The target was the UPF0102 protein HMPREF1556_01299, from Bacteroidota. Its modelled binding site ran along a helix near the N-terminus, which presented leucines and charged side chains, and extended onto neighbouring strands and loops.

Target sequence: MDEHLQTGALGEELACRYLERKGYRILERNWHFGHKEVDIIAQWGETLIIAEVKTRGVGSHISARDSVALEKQEHLIRAANAYVRQHALDLEVRYDILALDLKEDGGYTIEHITSAFYPQLRSSRRSRATSRRSHR

Starting antibody Fv: VH: QVQLVQSGAEVKKPGASVKVSCKASGYTFTSNIMHWVRQAPGQGLEWMGWISTYSGFTNYAQKVQGRVTMTADTSTSTAYMDLRSLRSDDTAVYYCARRLGRYQMGVWGQGTTVTVSS VL: DIVMTQTPLSLSVTPGQPASISCKSSQSLVDSDGSNLLYWYLQKPGQPPQLLIYEASNRASGVPDRFSGSGSGTDFTLKISRVEAEDVGIYYCMQDITLYITFGQGTKVEIK

The two are predicted to dock like this:
């Protein structure tokens, strides 16, 4: 089996295990909508979590923390909208990254980046403006 | 209620294989990791490995690597642990266990006694 | 693999008296969010293990408040404030910080 594929599969298992330990409920894994896919769909209270898993294996020089490209962000947003519609959900949607670094000794680290991007990043500041007006 | 029900006791000769089953109910079988843990008579708990019932990915303890195969059948909500080339020191009670939320190994099967004797 | 060392390995307790069990790990069990991935189990005679304490200090549902867990990093303690007859069995600590789960050797608790 290709080591790259095995590393990615292990990373996704560890990400799900991490989210479950933190109290997230895993709803979907590797969810497909046409040619689009989402690594993990989870629920945290009244929030639907769309999570992208990025895994760096032993010896990789590429950071697992790299941001999600705009094309991928748009893909995830469209997939999330489809999921919400199909299941008639009334939840806020949050887009997260789980960055995993695997070590040779069986250790690993997970960085959970919540709200890694927003669905209105390139079109509107309504979400940000609403937050300012909703002053604590 | 989450339950894990295991297959019955087995008596085997050295060199044979044994396959223990663990049937899950009250939980989505495909969304969790199933652990296998054994306990020799009068001894402590020894983790053998886990399988993802979603992807089929396996992670085995070094001591049993090469002799164990873990599988899962989502259509019957059953996990299996197959141990080959049995030796007398494989005589043990074999448990399946899984996470329940924050409770790592929060649910355990009743155990399956495997006796290896000539 | 992370070595988990329990002391004592055996403990005889007069009913109503306290008991204390130490668990030491060869490496830190602190996760990136500060949680200690250390678990305590009780195996009563003839039964499978049952979870008592998760993440070092939290009681599982239904576990009496006479059980408490403490510690951080590499040093952990399970305390029973007043041992009862139903507490007899073997206590195990377990770590879940790496891909390879390990248990302590177990501590047998008996009533004198």
């Amino acid at each position: 089996m290709d080591e790259h594929l095995q590393t990615g599969a292990l990373g996704e298992e560890l990400a799900c295990r991490y989210l479950e330990r933190k109290g997230y409920r895993i709803l979907e894994r590797n969810w497909h909508f046409g040619h689009k896919e989402v690594d993990i769909i989870a629920q945290w209270g009244e929030t639907l979590i769309i999570a992208e898993v990025k895994t760096r294996g032993v010896g990789s020089h590429i950071s697992a923390r790299d941001s999600v490209a705009l094309e991928k962000q748009e893909h995830l947003i469209r997939a999330a909208n489809a999921y919400v519609r199909q299941h008639a959900l009334d939840l806020e949607v949050r887009y997260d990254i789980l960055a995993l670094d695997l070590k040779e000794d069986g250790g690993y680290t997970i960085e959970h980046i919540t709200s890694a991007f927003y669905p209105q990043l390139r079109s509107s500041r309504r979400s940000r403006a609403t937050s300012r007006r909703s002053h604590r | 209620q989450v339950q894990l029900v295991q297959s019955g006791a087995e008596v085997k000769k050295p060199g044979a294989s044994v396959k223990v089953s663990c049937k899950a109910s009250g939980y989505t079988f495909t969304s969790n990791i199933m652990h296998w843990v054994r306990q020799a008579p009068g001894q402590g708990l020894e983790w053998m490995g886990w399988i993802s019932t979603y992807s089929g990915f396996t992670n085995y303890a070094q001591k049993v690597q090469g002799r164990v195969t873990m599988t899962a059948d989502t259509s019957t909500s059953t996990a299996y642990m197959d141990l080959r080339s049995l030796r007398s020191d494989d005589t043990a009670v074999y448990y399946c266990a899984r996470r329940l939320g924050r409770y790592q190994m929060g649910v355990w099967g009743q155990g399956t006694t495997v006796t290896v004797s000539s | 693999d992370i070595v988990m060392t329990q002391t004592p390995l055996s403990l005889s307790v007069t009913p109503g008296q306290p008991a204390s069990i130490s668990c030491k790990s060869s490496q830190s069990l602190v996760d990136s969010d500060g949680s200690n991935l250390l678990y305590w189990y009780l195996q009563k005679p003839g039964q499978p293990p049952q979870l008592l304490i998760y993440e070092a200090s939290n009681r599982a549902s239904g576990v009496p408040d006479r059980f408490s867990g403490s510690g951080s990093g590499t040093d952990f303690t399970l305390k029973i404030s007043r041992v009862e007859a139903e507490d007899v069995g073997i206590y195990y600590c377990m770590q879940d910080i790496t891909l390879y789960i390990t248990f302590g050797q177990g501590t047998k608790v008996e009533i004198k």

Nothing was tested in an assay; all structures and effects on binding were model predictions. Numbering is sequential along each chain. Antibody residues are marked heavy or light, and all others belong to the target. Each trial modified the incumbent, the best design so far, and was compared with it.

## Trial 1: Heavy Y54N

Heavy Y54N, in CDR-H2, was predicted to be very harmful. The tyrosine had rested against target Arg29 and hydrogen-bonded to its backbone, whereas the variant could not be placed reliably on the target. Asparagine can form hydrogen bonds too, but probably lacked the ring's reach and packing surface.

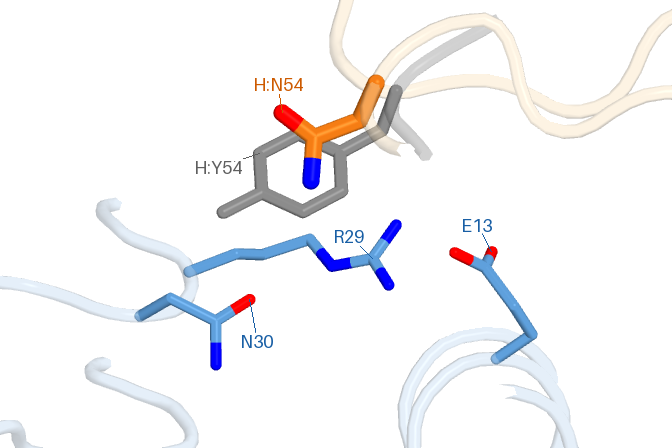
Heavy Y54N is shown with the old side chain in gray, the new one in orange, and target Glu13, Arg29 and Asn30 in blue. Dashes in these pictures mark polar contacts in a single prediction; the text goes by what most predictions agree on, which may be fewer bonds.

## Trial 2: Heavy R99K/light D96T

With heavy R99K/light D96T, the modelled interface deteriorated sharply, and no dependable binding geometry remained. Heavy Arg99 in CDR-H3 had touched Arg21 while lying near the like charge of Arg17. Light Asp96 in CDR-L3 had formed a salt bridge with Arg17. Removing that acid while keeping a positive charge nearby plausibly explained the decline, though neither substitution was tested alone.

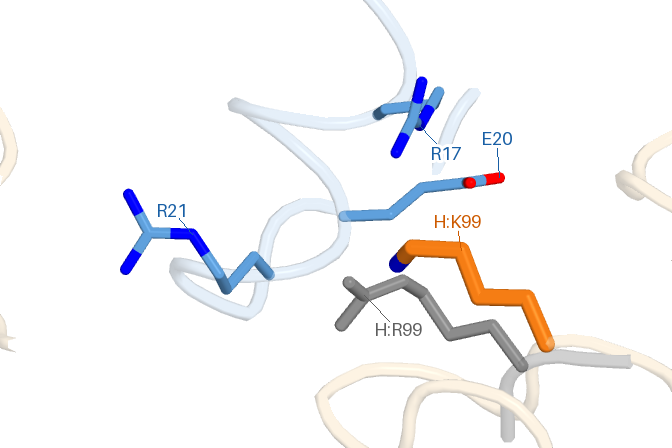
Heavy R99K is shown near target Arg17, Glu20 and Arg21.

## Trial 3: Light S35D

The predicted effect of light S35D, in CDR-L1, was strongly positive. Serine had only grazed Arg21 and Lys22, but aspartate formed a salt bridge with Lys22. Light Asp31 also paired with that lysine, and heavy Tyr54 gained a hydrogen bond to Asn30. Added negative charge appeared to suit this basic end of the helix, and the variant became the incumbent.

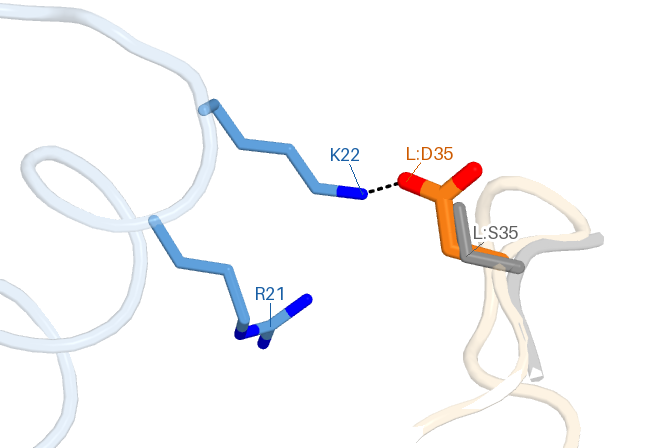
Light S35D is shown beside target Arg21 and Lys22.

## Trial 4: Light Y100M

Light Y100M, in CDR-L3, was predicted to be highly harmful. Tyrosine had lain against Gly106, while methionine made no lasting contact with the target, and heavy Phe57 lost its packing against Ala9. Glycine leaves the backbone exposed, and a flat ring probably covered it better than a flexible chain could.

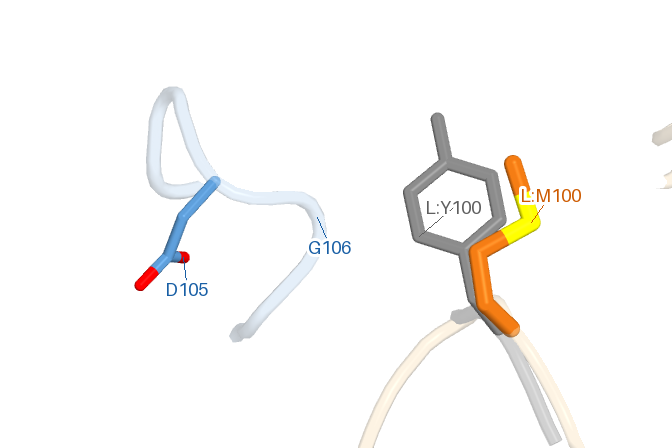
Light Y100M appears with target Asp105 and Gly106.

## Trial 5: Heavy W50E/light L99M

Heavy W50E/light L99M had a strongly negative predicted effect and left the complex without a reliable arrangement. Heavy Trp50 in CDR-H2 had contacted Leu10. Light Leu99 in CDR-L3 had nestled among Leu10, Leu14, Gly106 and Tyr108, its backbone hydrogen-bonded to that of Gly106. A charge beside this nonpolar patch may have been costly, but methionine's different shape could also have contributed.

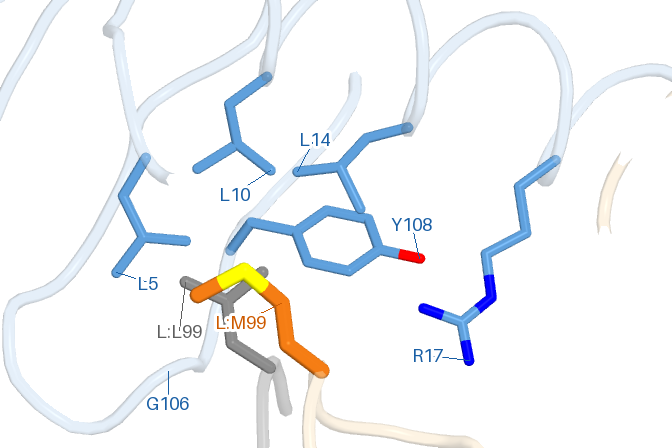
Light L99M is shown among target Leu10, Leu14, Gly106 and Tyr108.

## Trial 6: Light T98H

Light T98H, also in CDR-L3, was predicted to be harmful. Threonine had packed against Gly107. Histidine kept that contact, reached Gly106, and hydrogen-bonded to the backbones of Asp105 and Gly107. These contacts did not explain the decline, a reminder that added interactions do not guarantee a better design.

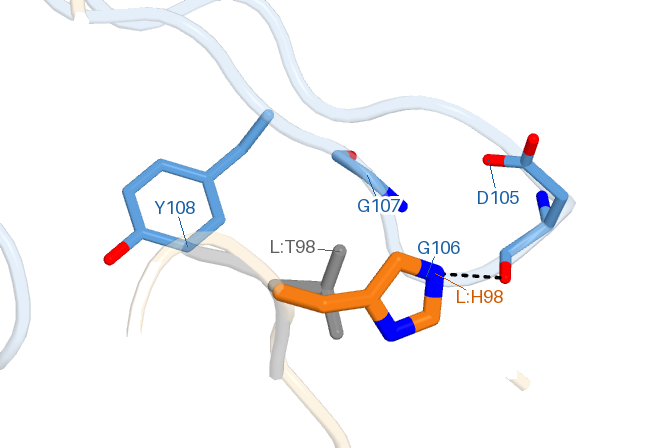
Light T98H appears beside target Asp105, Gly106, Gly107 and Tyr108.

## Trial 7: Heavy Y54D/light D35S

Under heavy Y54D/light D35S, the modelled interface deteriorated severely, and the antibody's placement became uncertain. The pair removed both the tyrosine that engaged Arg29 and Asn30 and the aspartate that paired with Lys22. Trials 1 and 3 suggested that each loss mattered, although their shares could not be separated here.

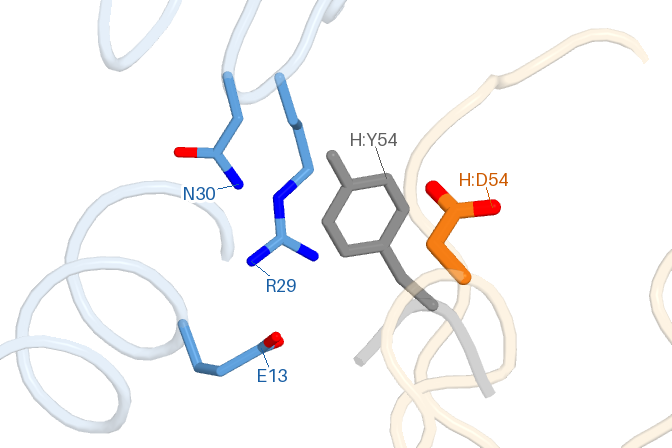
Heavy Y54D is shown with target Glu13, Arg29 and Asn30.

## Trial 8: Light L37T/L99S

The predicted effect of light L37T/L99S was negative. In CDR-L1, light Thr37 touched Arg21 just as leucine had. Light Ser99 kept the main-chain hydrogen bond to Gly106 and also bonded to that backbone through its hydroxyl, but gave up the packing against Leu10, Leu14, Gly106 and Tyr108. That lost nonpolar contact was the likelier cause, and gains elsewhere, including heavy Arg102 against Gly23, did not compensate.

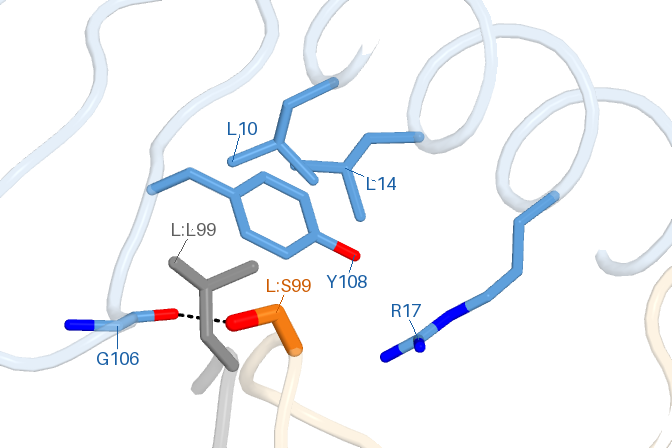
Light L99S appears with target Leu10, Leu14, Arg17, Gly106 and Tyr108.

## Trial 9: Heavy F57L/Q104P

With heavy F57L/Q104P, the modelled interface improved, and both substitutions were carried forward. In CDR-H2, leucine kept phenylalanine's contacts with Ala9 and Leu10 but no longer reached Gln6. Neither residue at heavy position 104, in CDR-H3, touched the target consistently. Nearby, however, heavy Arg99 gained a salt bridge with Glu20 and packing against Arg17, and was no longer close to the charge of Arg21. Proline may have reshaped the loop, but neither substitution could be credited alone.

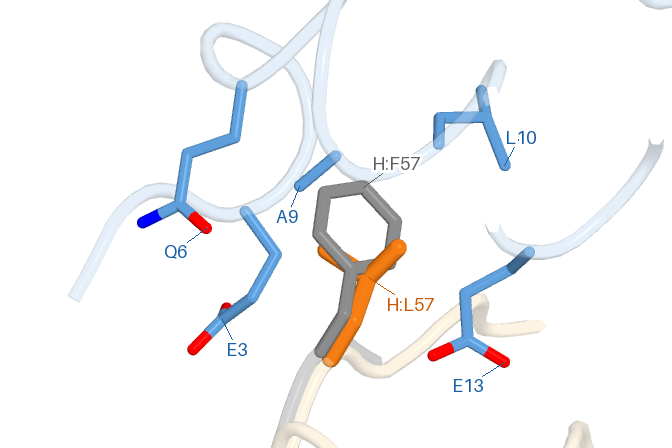
Heavy F57L is shown near target Gln6, Ala9 and Leu10.

## Trial 10: Light D35S/T98Q

Light D35S/T98Q was predicted to be very harmful. Serine gave up the salt bridge to Lys22, light Asp31 lost its own bridge to that lysine, and light Asp33 parted from Tyr18. Glutamine exchanged threonine's packing against Gly107 for a hydrogen bond to its backbone. Given trial 3, disruption of the acidic CDR-L1 cluster probably accounted for much of the decline.

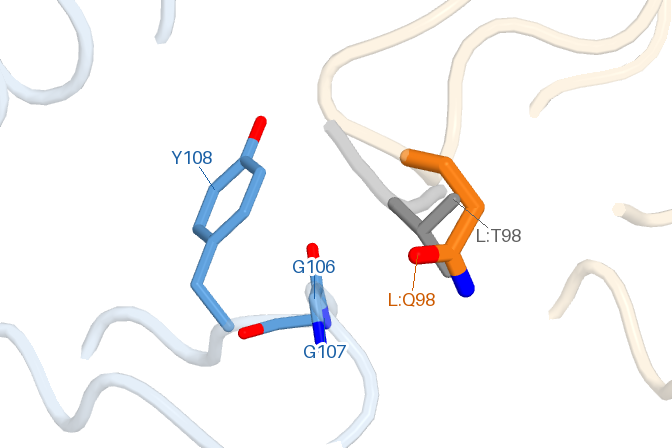
Light T98Q appears beside target Gly106, Gly107 and Tyr108.

## Trial 11: Heavy R99D/light E55D

Heavy R99D/light E55D was predicted to be helpful and became the incumbent. Heavy Arg99 had leaned on Arg17 and paired with Glu20, whereas aspartate formed a salt bridge with Arg17 itself. Light Glu55 in CDR-L2 had only brushed Arg21, and its shorter replacement made no persistent contact. Arg21 left heavy Arg102 and gained a salt bridge and a hydrogen bond with light Asp96. Better charge matching around the target's arginines was a plausible reason, though the substitutions were not separated.

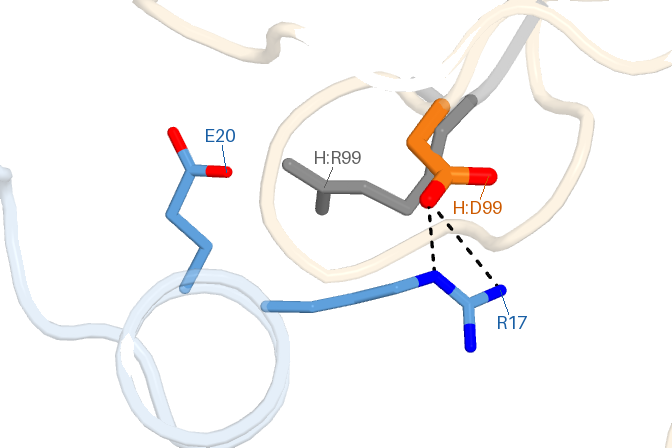
Heavy R99D is shown with target Arg17 and Glu20.

## Trial 12: Light L99P

Light L99P had a large negative predicted effect. Proline touched Gly106, Gly107 and Tyr108 but no longer reached Leu10 or Leu14, and the backbone hydrogen bond to Gly106 disappeared. Light Thr98 also lost contact with Gly107. Proline lacks an amide hydrogen and restricts the backbone, so it probably disturbed the loop's fit as well as its hydrophobic packing.

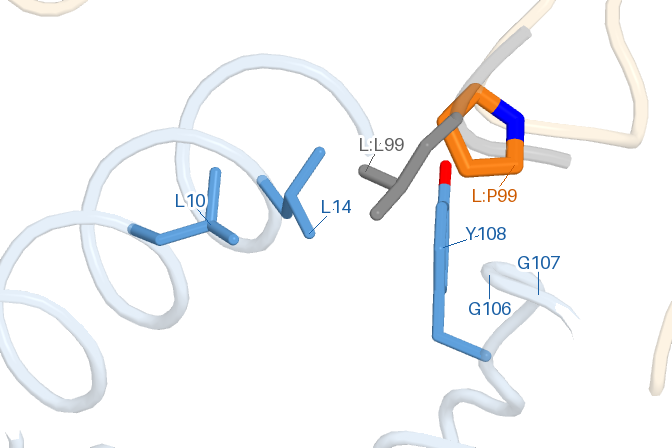
Light L99P appears among target Leu10, Leu14, Gly106, Gly107 and Tyr108.

## Trial 13: Heavy R102E

Heavy R102E, in CDR-H3, was predicted to be harmless but no better, so the incumbent stayed. Arginine had rested against Gly23, and glutamate touched both Gly23 and Arg21 without forming a salt bridge. Tolerance of a full charge reversal suggested that charge mattered little at this position.

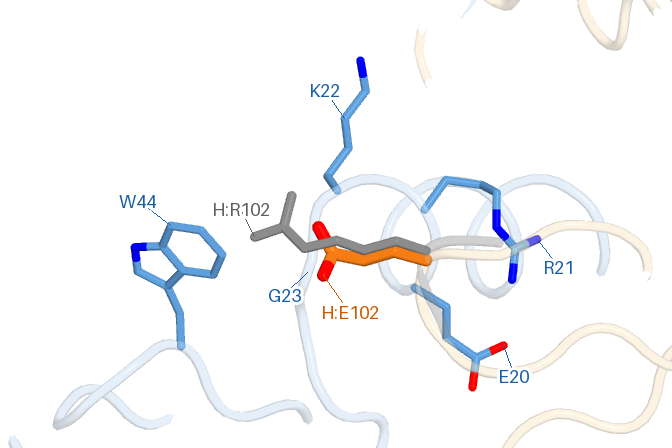
Heavy R102E is shown near target Glu20, Arg21, Lys22 and Gly23.

## Trial 14: Light D33N

The predicted effect of light D33N, in CDR-L1, was roughly neutral, and it was not adopted. Aspartate had formed a salt bridge with Lys22 and had packed against and hydrogen-bonded to Tyr18, while asparagine simply lay against Lys22. Light Asp31 and light Asp35 still paired with the lysine, which may have made this acid dispensable.

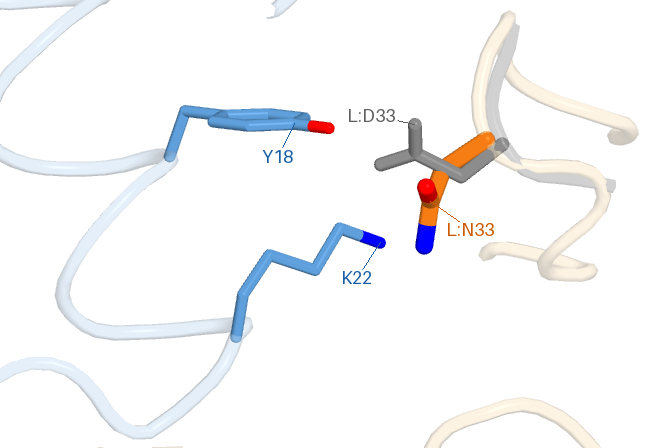
Light D33N appears with target Tyr18 and Lys22.

## Trial 15: Heavy R102E/light T98D

With heavy R102E/light T98D, the modelled interface neither improved nor deteriorated appreciably, and the incumbent remained. Glutamate again added contact with Arg21 to that with Gly23. Light Asp98 touched Gly106 instead of Gly107, and heavy Leu57 lost contact with Ala9. Neither new acid formed a salt bridge, which may explain why the extra negative charge brought nothing.

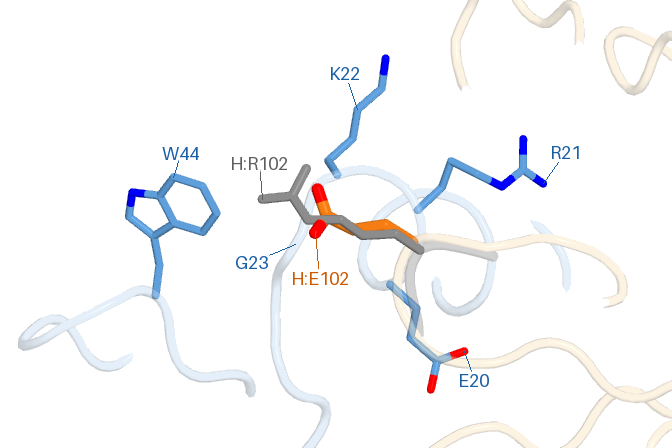
Heavy R102E is shown beside target Arg21, Gly23 and Trp44.

## Trial 16: Heavy G101R/light S32I

Heavy G101R/light S32I was predicted to be harmless, without a gain that would displace the incumbent. In CDR-H3, glycine had scarcely met Glu20 and Arg21, whereas arginine stretched across Gly23, Tyr24 and Arg25 and hydrogen-bonded to the Gly23 backbone. In CDR-L1, isoleucine traded serine's hydrogen bond to the Ile110 backbone for packing against Glu111. Light Asp96 also lost its hydrogen bond to Arg21. Gains and losses may have cancelled, or each may have mattered little.

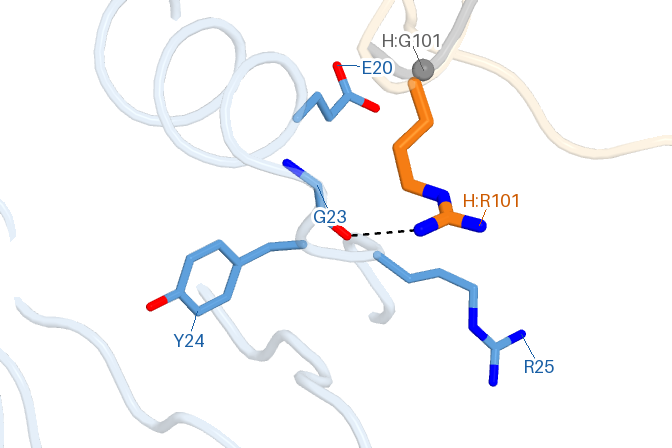
Heavy G101R appears with target Glu20, Gly23, Tyr24 and Arg25.

## The best design and what the target wants

The best design was the incumbent from trial 11, carrying heavy F57L/R99D/Q104P and light S35D/E55D. Its interface was modelled with confidence and was predicted to be far better than that of the starting design.

Final sequence: VH: QVQLVQSGAEVKKPGASVKVSCKASGYTFTSNIMHWVRQAPGQGLEWMGWISTYSGLTNYAQKVQGRVTMTADTSTSTAYMDLRSLRSDDTAVYYCARDLGRYPMGVWGQGTTVTVSS VL: DIVMTQTPLSLSVTPGQPASISCKSSQSLVDSDGDNLLYWYLQKPGQPPQLLIYDASNRASGVPDRFSGSGSGTDFTLKISRVEAEDVGIYYCMQDITLYITFGQGTKVEIK

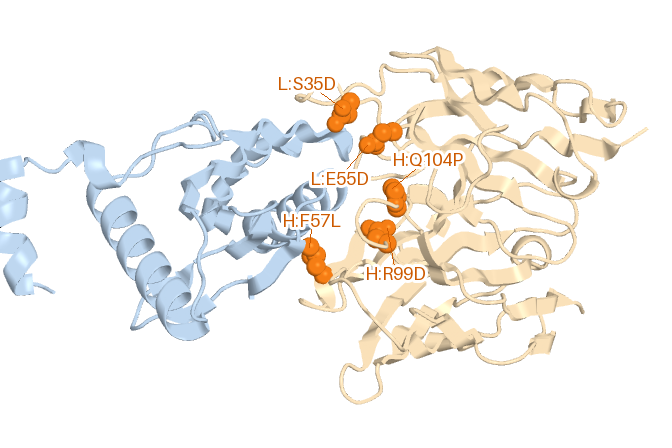
The final complex is shown with the target in pale blue, the antibody in pale orange, and side chains that differ from the start as orange spheres.

The predictions favored acids placed where they could pair with the target's basic helix face: light Asp35 and light Asp31 with Lys22, heavy Asp99 with Arg17, and light Asp96 with Arg17 and Arg21. Light Asp35 had the clearest support, because its benefit appeared in a single substitution.

They also favored leucine at light position 99, reaching Leu10, Leu14 and Tyr108 while bonding to the Gly106 backbone, and tyrosines at light 100, against Gly106, and heavy 54, against Arg29 and Asn30. In the best design, nonpolar heavy Trp50 and heavy Leu57 covered Leu10, while the small hydroxyl side chains of heavy Ser52 and heavy Ser55, never varied, bonded to Glu13. Heavy positions 101 and 102 and light positions 32 and 33 tolerated the changes tried.

The predictions argued against replacing either tyrosine, putting proline or a small polar residue at light 99, introducing histidine at light 98, or removing the acid at light 35 and probably light 96. Overall, they favored well-placed charge pairs and preserved aromatic and hydrophobic packing over extra hydrogen bonds alone.